# Shaping a minibinder for a PqqD family chaperone

## The starting design and its seat on the target

The starting design was a helical minibinder of 94 residues, and its target was a PqqD family peptide modification chaperone from a Bacteroidales bacterium.

Starting binder: MSLREKIERLKEIAQEIYEKALEGDVDEVDELKEEAEELIEEVFERGPSDKTWKVVERVEDVMYEAPFPFQSSKTQEKMRKNVEKIKELDVDEQ

Target: MSRNTEKINLLNVIPLHDDLVVSSVSVEGNIILSYPRFRNRWMQKYLTPKKKNFYFTVELEKYGTMIWQLIDGQHTVADIMEQMLIEFKDEPQIEDRVLKYIIQLHKDKFIKLYSSIK

Predicted complex (target, then binder):
């Protein structure tokens, strides 16, 4: 039997902003993310889209803004969850929500995940 | 599914993502995004028309304007406008 129980442990990974994502701050203090369209799809390099809008943007709310700011190459996912739990302890299911949010950011190619051991 | 059926499902998904995001149903939004991503890949493999491309772009906007778990009223308004535009787009695909 392989040692498969240690292959993936999301709590021990260190997220980092993807190099292609540009961020700015809205007047309300929220992070605004911008990045090229279709980078989330492996087929982008095989298509020649005829588009005026090469970027799309998403504004994060205060919750996502804090997570984004904690993603600085110095925090594991567990560290981020701990700080979010302290700040938002009145939010129901905060730990599960933070985890799902980080997974969503990775699936959407806003962040990369690196092992803390390597 | 035919190309036309995939595109109609994408329109439905965009509406459903908007509704579920308003309800705070983050698990359902994630499931809908996964289905939409598979359909979009299949549409791209077929070489979509310009009209179909516009539908896919607006569906993508709705997908990425629903960041789990919290949405601003600005995000909700942007999603609503995109869903309305998707309903108005007519595609002539098989």

Every structure and effect described here came from computational prediction, and none was measured.

The binder's second helix reached target Lys107 and Asp108 at one end and Met43 at the other. Its third helix lay across target Arg37, Phe38 and Phe56, and the following loop rested against the target helix bearing Arg97 and Tyr101. Each variant was made from the best design so far, the template, and compared with it.

## The third helix and its neighbors

We begin with F68Y, at a loop phenylalanine that lay against target Lys100 and Tyr101. The substitution had a neutral influence on predicted binding and was not kept. The tyrosine leaned on target Gln104 instead, apparently an even trade.

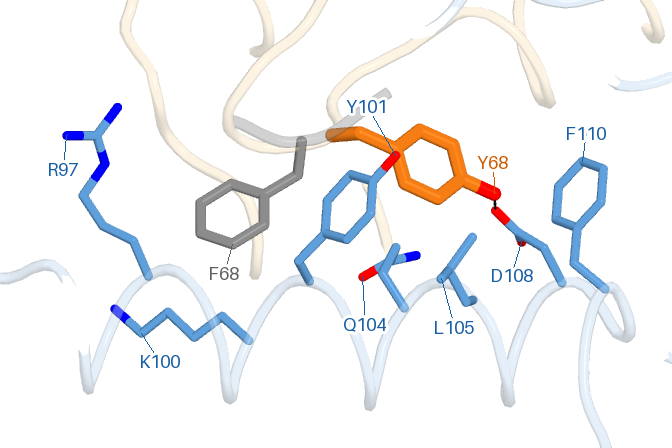
F68Y near target Lys100, Tyr101 and Gln104, with the old side chain gray, the new one orange and target residues blue. These views use one predicted model apiece and draw its polar contacts as dashes; the discussion ignores those that don't recur across predictions.

Y64D replaced a third-helix tyrosine that hydrogen-bonded to target Asn40 and touched Phe56 and Asp108. In this variant, modelled recognition of the target was far poorer. No reliable pose emerged, but losing the ring and putting a negative charge near target Asp108 were both plausible costs.

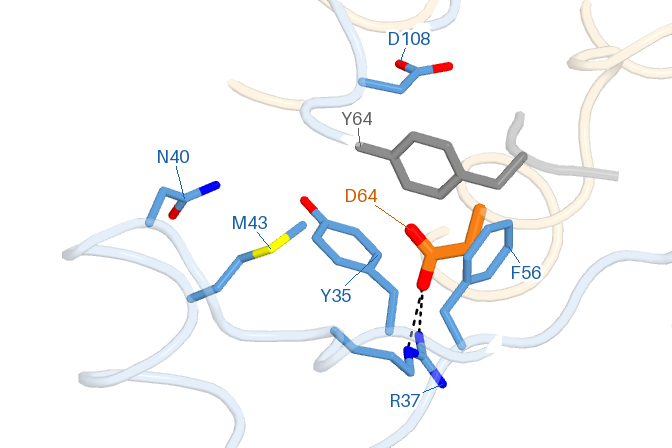
Y64D with target Asn40, Phe56 and Asp108.

E60Y/D61Y changed two acids that formed salt bridges with target Arg37, the first also touching Phe38. This binder was predicted to bind more weakly than the template. Its placement was uncertain, so we can only suspect that two bulky rings were poor replacements for the arginine's charged partners.

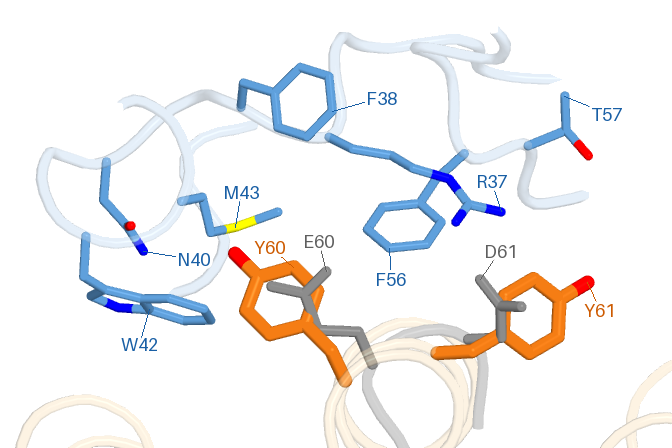
E60Y/D61Y with target Arg37, Phe38 and Phe56.

E45V/K74Y altered a second-helix glutamate beside target Met43 and a fourth-helix lysine paired with target Glu59. The variant ranked alongside the template in predicted binding and was set aside. The valine met target Trp42, the tyrosine lay against target Glu59, and binder Phe70 left target Glu61. New packing may have offset the losses.

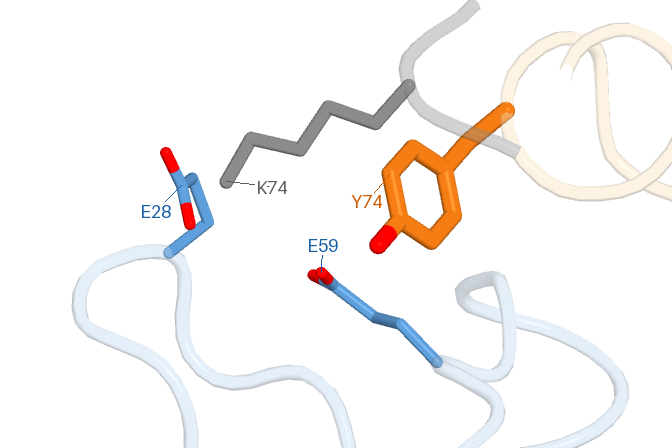
K74Y with target Glu28 and Glu59.

E57W removed a third-helix salt bridge to target Lys51. With it included, the binder was expected to track the template closely, and the template stayed. The tryptophan settled against target Arg37 and Asn53, perhaps recovering about what the charge pair had supplied.

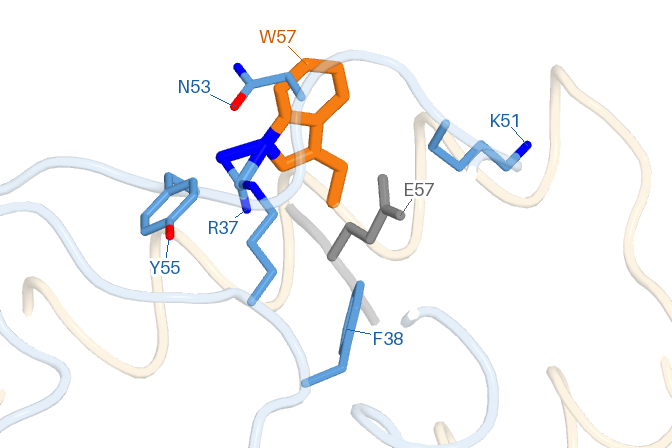
E57W with target Arg37, Lys51 and Asn53.

D25K/E57Y/E60Q changed a loop aspartate with no lasting target contact, along with the glutamates paired with target Lys51 and Arg37. The prediction had the template outperformed, and all three substitutions were carried forward. Binder Tyr57 lay against target Arg37 and Asn53 and made a backbone hydrogen bond with that arginine. Binder Gln60 hydrogen-bonded to the same arginine's backbone and side chain, while Lys25 found no regular partner. An amide can both donate and accept hydrogen bonds, which may have suited this site, although no substitution was tested alone.

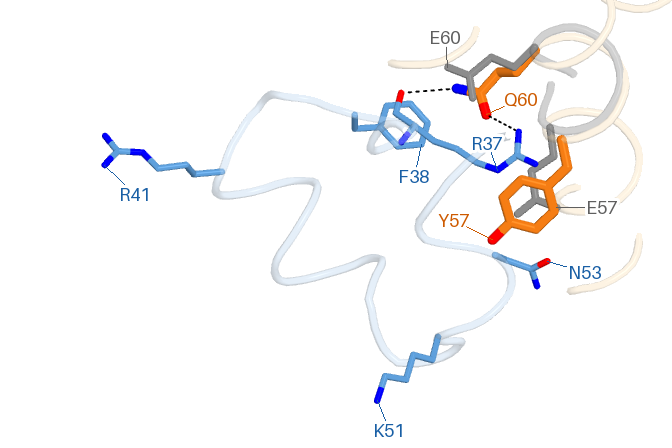
E57Y/E60Q with target Arg37, Phe38, Lys51 and Asn53.

E41D/Y57E/D61L shortened a glutamate now touching target Met43, reversed the new tyrosine beside target Arg37, and removed the salt bridge to that arginine. Together they disfavored binding in the model. The binder shifted, its Asp41 and Glu57 held no stable contacts, and its Trp53 left target Phe38. Binder Leu61 reached target Phe56 and binder Phe70 gained target Ile67, seemingly too little to repay the loosened hold on the arginine.

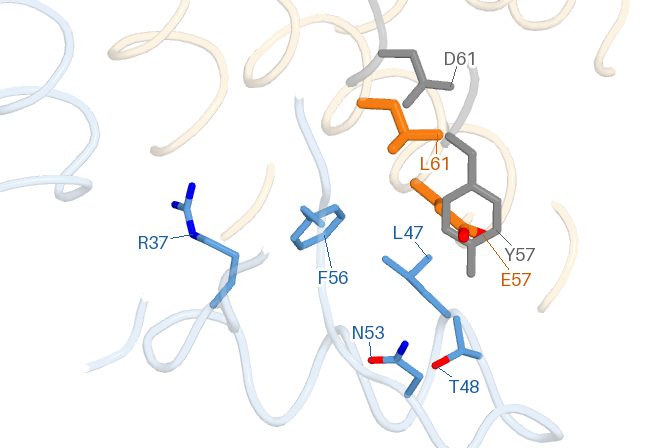
Y57E/D61L with target Arg37, Asn53 and Phe56.

K33Q/Q60M replaced the second-helix lysine paired with target Asp108 and the glutamine bonded to target Arg37. Predicted recognition was far poorer, and the binder could not be placed with confidence. Polar links at two separate sites were probably lost, and either loss could have dominated.

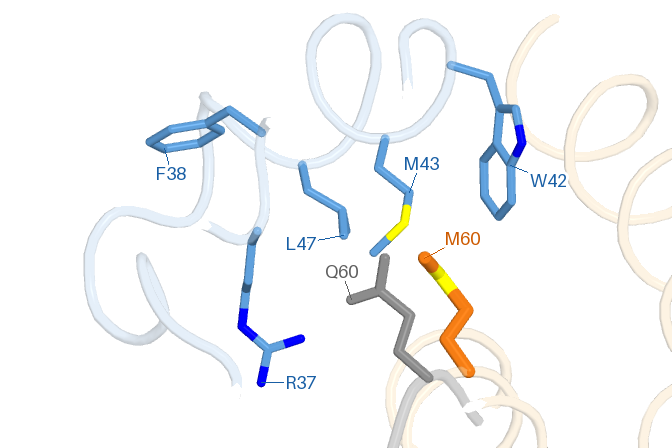
Q60M with target Arg37 and Phe38.

Y64S returned to the tyrosine, which in this template rested on target Phe56 and Asp108. Computed binding was weaker than the template's. Serine still reached the phenylalanine but not the aspartate. Since a neutral small residue and a charged one both fell short, the ring's bulk probably mattered.

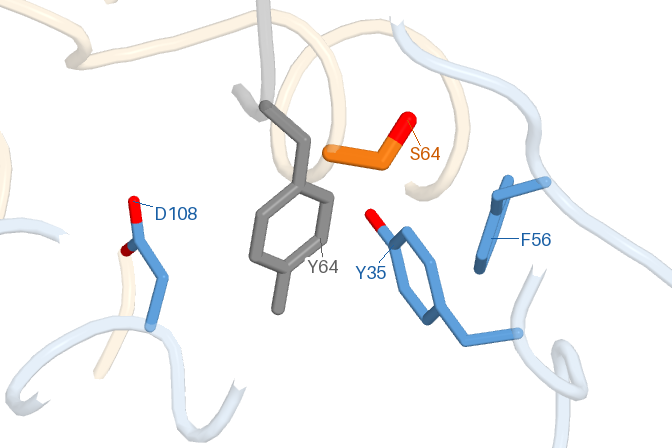
Y64S with target Tyr35, Phe56 and Asp108.

## Along the target helix bearing Tyr101 and Gln104

D30E/F70A lengthened a second-helix aspartate paired with target Lys107 and trimmed a loop phenylalanine nestled among target Glu61, Tyr63, Ile94, Arg97, Val98 and Tyr101. The variant ranked below the template as a predicted binder. The glutamate hydrogen-bonded to target Gln104 and touched Lys107, while the alanine only grazed target Glu61. Emptying that largely hydrophobic pocket was the likelier cost, though the two changes were not separated.

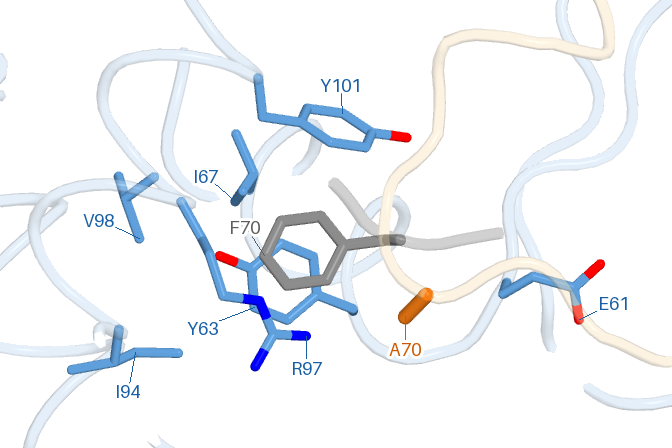
F70A with target Tyr63, Ile94, Arg97, Val98 and Tyr101.

D30N took the charge off the same aspartate, giving up its salt bridge to target Lys107. With this substitution, the binder was expected to outbind the template, and it became the new one. Asparagine hydrogen-bonded to target Gln104 and stayed against Lys107. Glutamate had made similar contacts, so the glutamine may be a useful partner whose benefit F70A had masked.

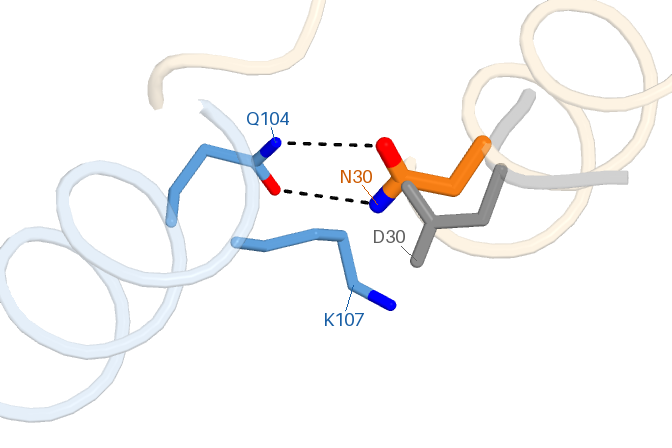
D30N with target Gln104 and Lys107.

W53K/F68T removed a third-helix tryptophan lying on target Phe38 and Leu47, and the loop phenylalanine, by now against target Tyr101, Gln104, Leu105 and Phe110. The template remained the better predicted binder. The lysine merely brushed target Tyr46 and Leu47, and the binder's second helix lost its packing on target Phe38 and Met43. The threonine hydrogen-bonded to target Gln104, and other links appeared, including a salt bridge from binder Glu34 to target Lys107. These apparently could not replace the hydrophobic contact.

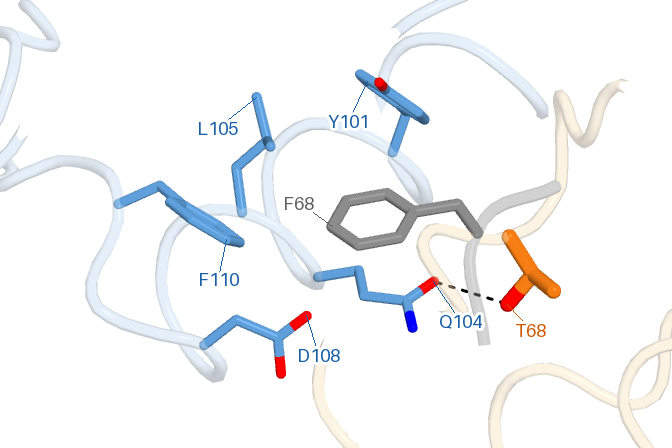
F68T with target Tyr101, Gln104, Leu105 and Phe110.

F44A/P67L changed a second-helix phenylalanine on target Met43 and Leu47 and a loop proline on target Gln104. The pair favored predicted binding and joined the template. The alanine had no consistent contact, and the leucine only skimmed target Leu60, Tyr101 and nearby residues. Elsewhere, binder Tyr64, Pro69 and Phe70 gained target Phe110, Arg97 and Ile67, respectively, while binder Phe68 loosened. Replacing the rigid proline may have let the loop reseat, but the alanine could also have contributed.

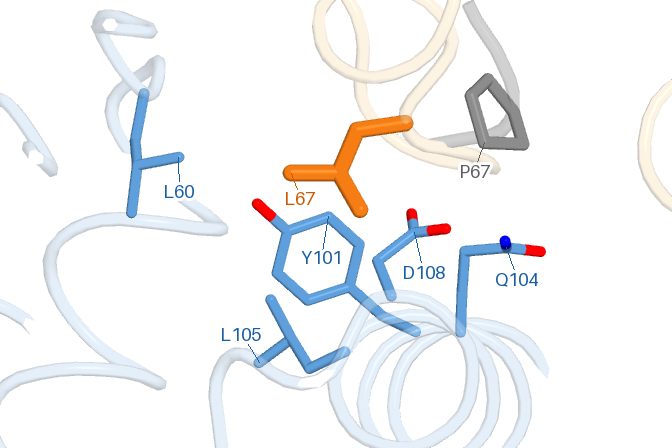
P67L with target Leu60, Tyr101, Gln104, Leu105 and Asp108.

## Around target Phe38, Asp108 and Gln104

W53Y/D61A/F68E altered the tryptophan on target Phe38 and Leu47, the aspartate paired with target Arg37, and the phenylalanine now grazing target Lys100, Tyr101 and Gln104. Modelled recognition was far poorer. The tyrosine touched target Leu47 and Lys51 but missed Phe38, the alanine met target Phe56, and the glutamate made a backbone hydrogen bond with target Gln104. Binder Asn30 lost its bond to that glutamine, and binder Tyr57 and Gln60 each lost some hold on target Arg37, suggesting damage spread over several sites.

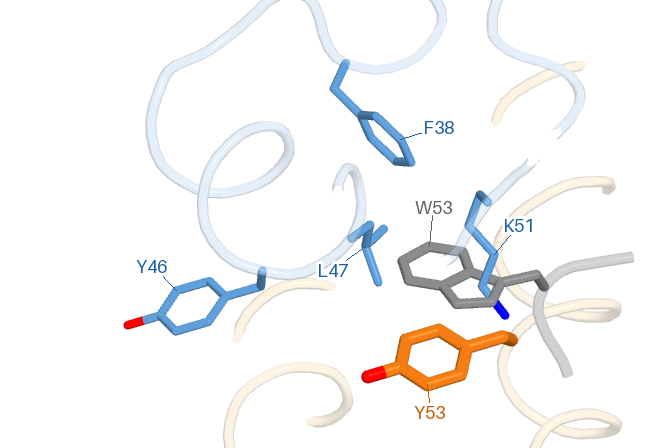
W53Y with target Phe38, Tyr46, Leu47 and Lys51.

K33Y changed only the lysine that formed a salt bridge with target Asp108. This binder was predicted to bind far more weakly than the template, and no dependable pose was found. Together with the earlier variant containing K33Q, this pointed to a need for positive charge here.

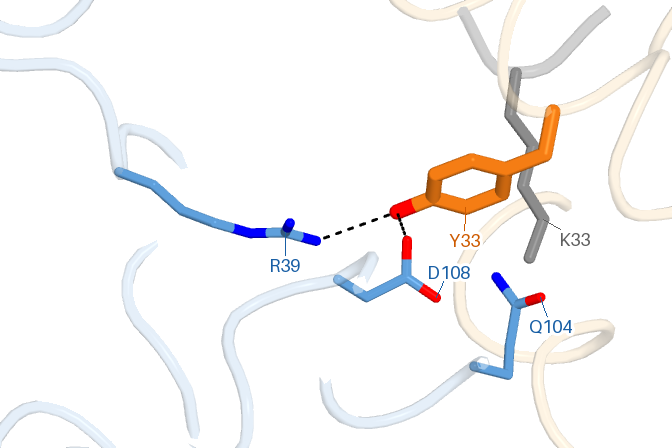
K33Y with target Arg39, Gln104 and Asp108.

E41R reversed the charge of a second-helix glutamate that scarcely reached target Met43. In computed binding the variant stood level with the template, and it was not adopted. Arginine lay more fully against the methionine, so neither charge nor added contact seemed to count for much there.

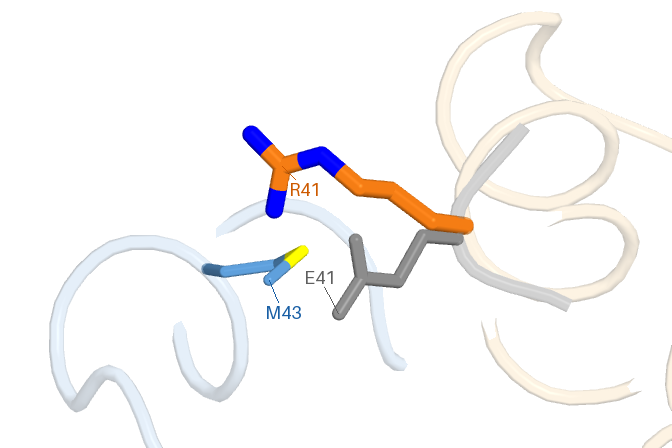
E41R with target Met43.

F68A removed the loop ring that lightly touched target Lys100, Tyr101 and Gln104. With alanine there, the binder was expected to keep pace with the template, which was retained. The alanine made a backbone hydrogen bond with target Gln104, binder Asn30 and Glu34 engaged target Lys107, and binder Lys33 added packing on target Asp108. In this version of the loop, the ring appeared dispensable.

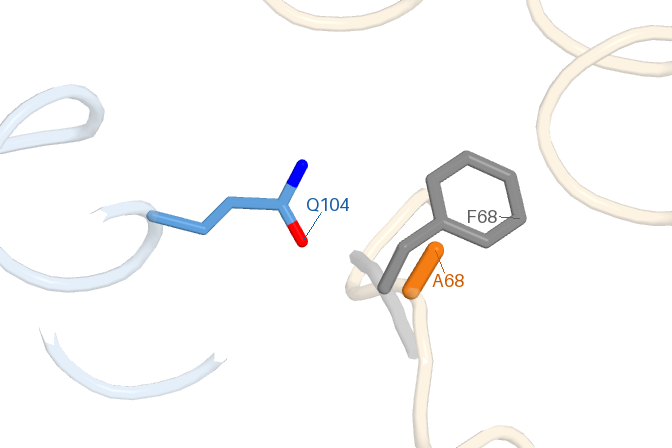
F68A with target Gln104.

## What this target wants from a binder

The best design overall was the F44A/P67L variant, which carried D25K/D30N/F44A/E57Y/E60Q/P67L relative to the start. It ranked far above the starting design in predicted binding, with a confidently modelled interface.

Final binder: MSLREKIERLKEIAQEIYEKALEGKVDEVNELKEEAEELIEEVAERGPSDKTWKVVYRVQDVMYEALFPFQSSKTQEKMRKNVEKIKELDVDEQ

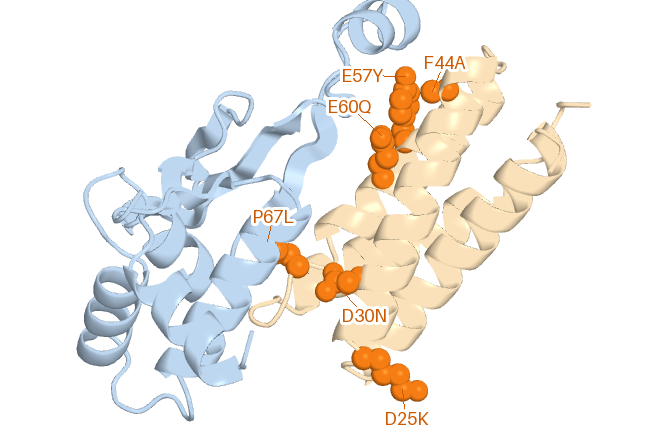
The final complex, with the target pale blue, the binder pale orange and side chains that differ from the start as orange spheres.

The predictions favored large aromatic side chains at three binder positions: Trp53 on target Phe38 and Leu47, Tyr64 on target Phe56 and Phe110, and Phe70 in the pocket lined by target Tyr63, Val98 and Tyr101. Of these, only Tyr64 was changed in isolation.

Among polar contacts, they favored a positive Lys33 opposite target Asp108 and a neutral amide, Asn30, beside target Gln104. Target Arg37 was best served by a ring, an amide and an acid together, the binder's Tyr57, Gln60 and Asp61. Binder Ala44 and Leu67 were favored as a pair, while binder positions 41, 45, 68 and 74 tolerated at least some change.

The changes to avoid, by these predictions, were shrinking Tyr64, taking the charge from Lys33, and combinations that stripped the binder's other aromatic anchors or its polar grip on target Arg37.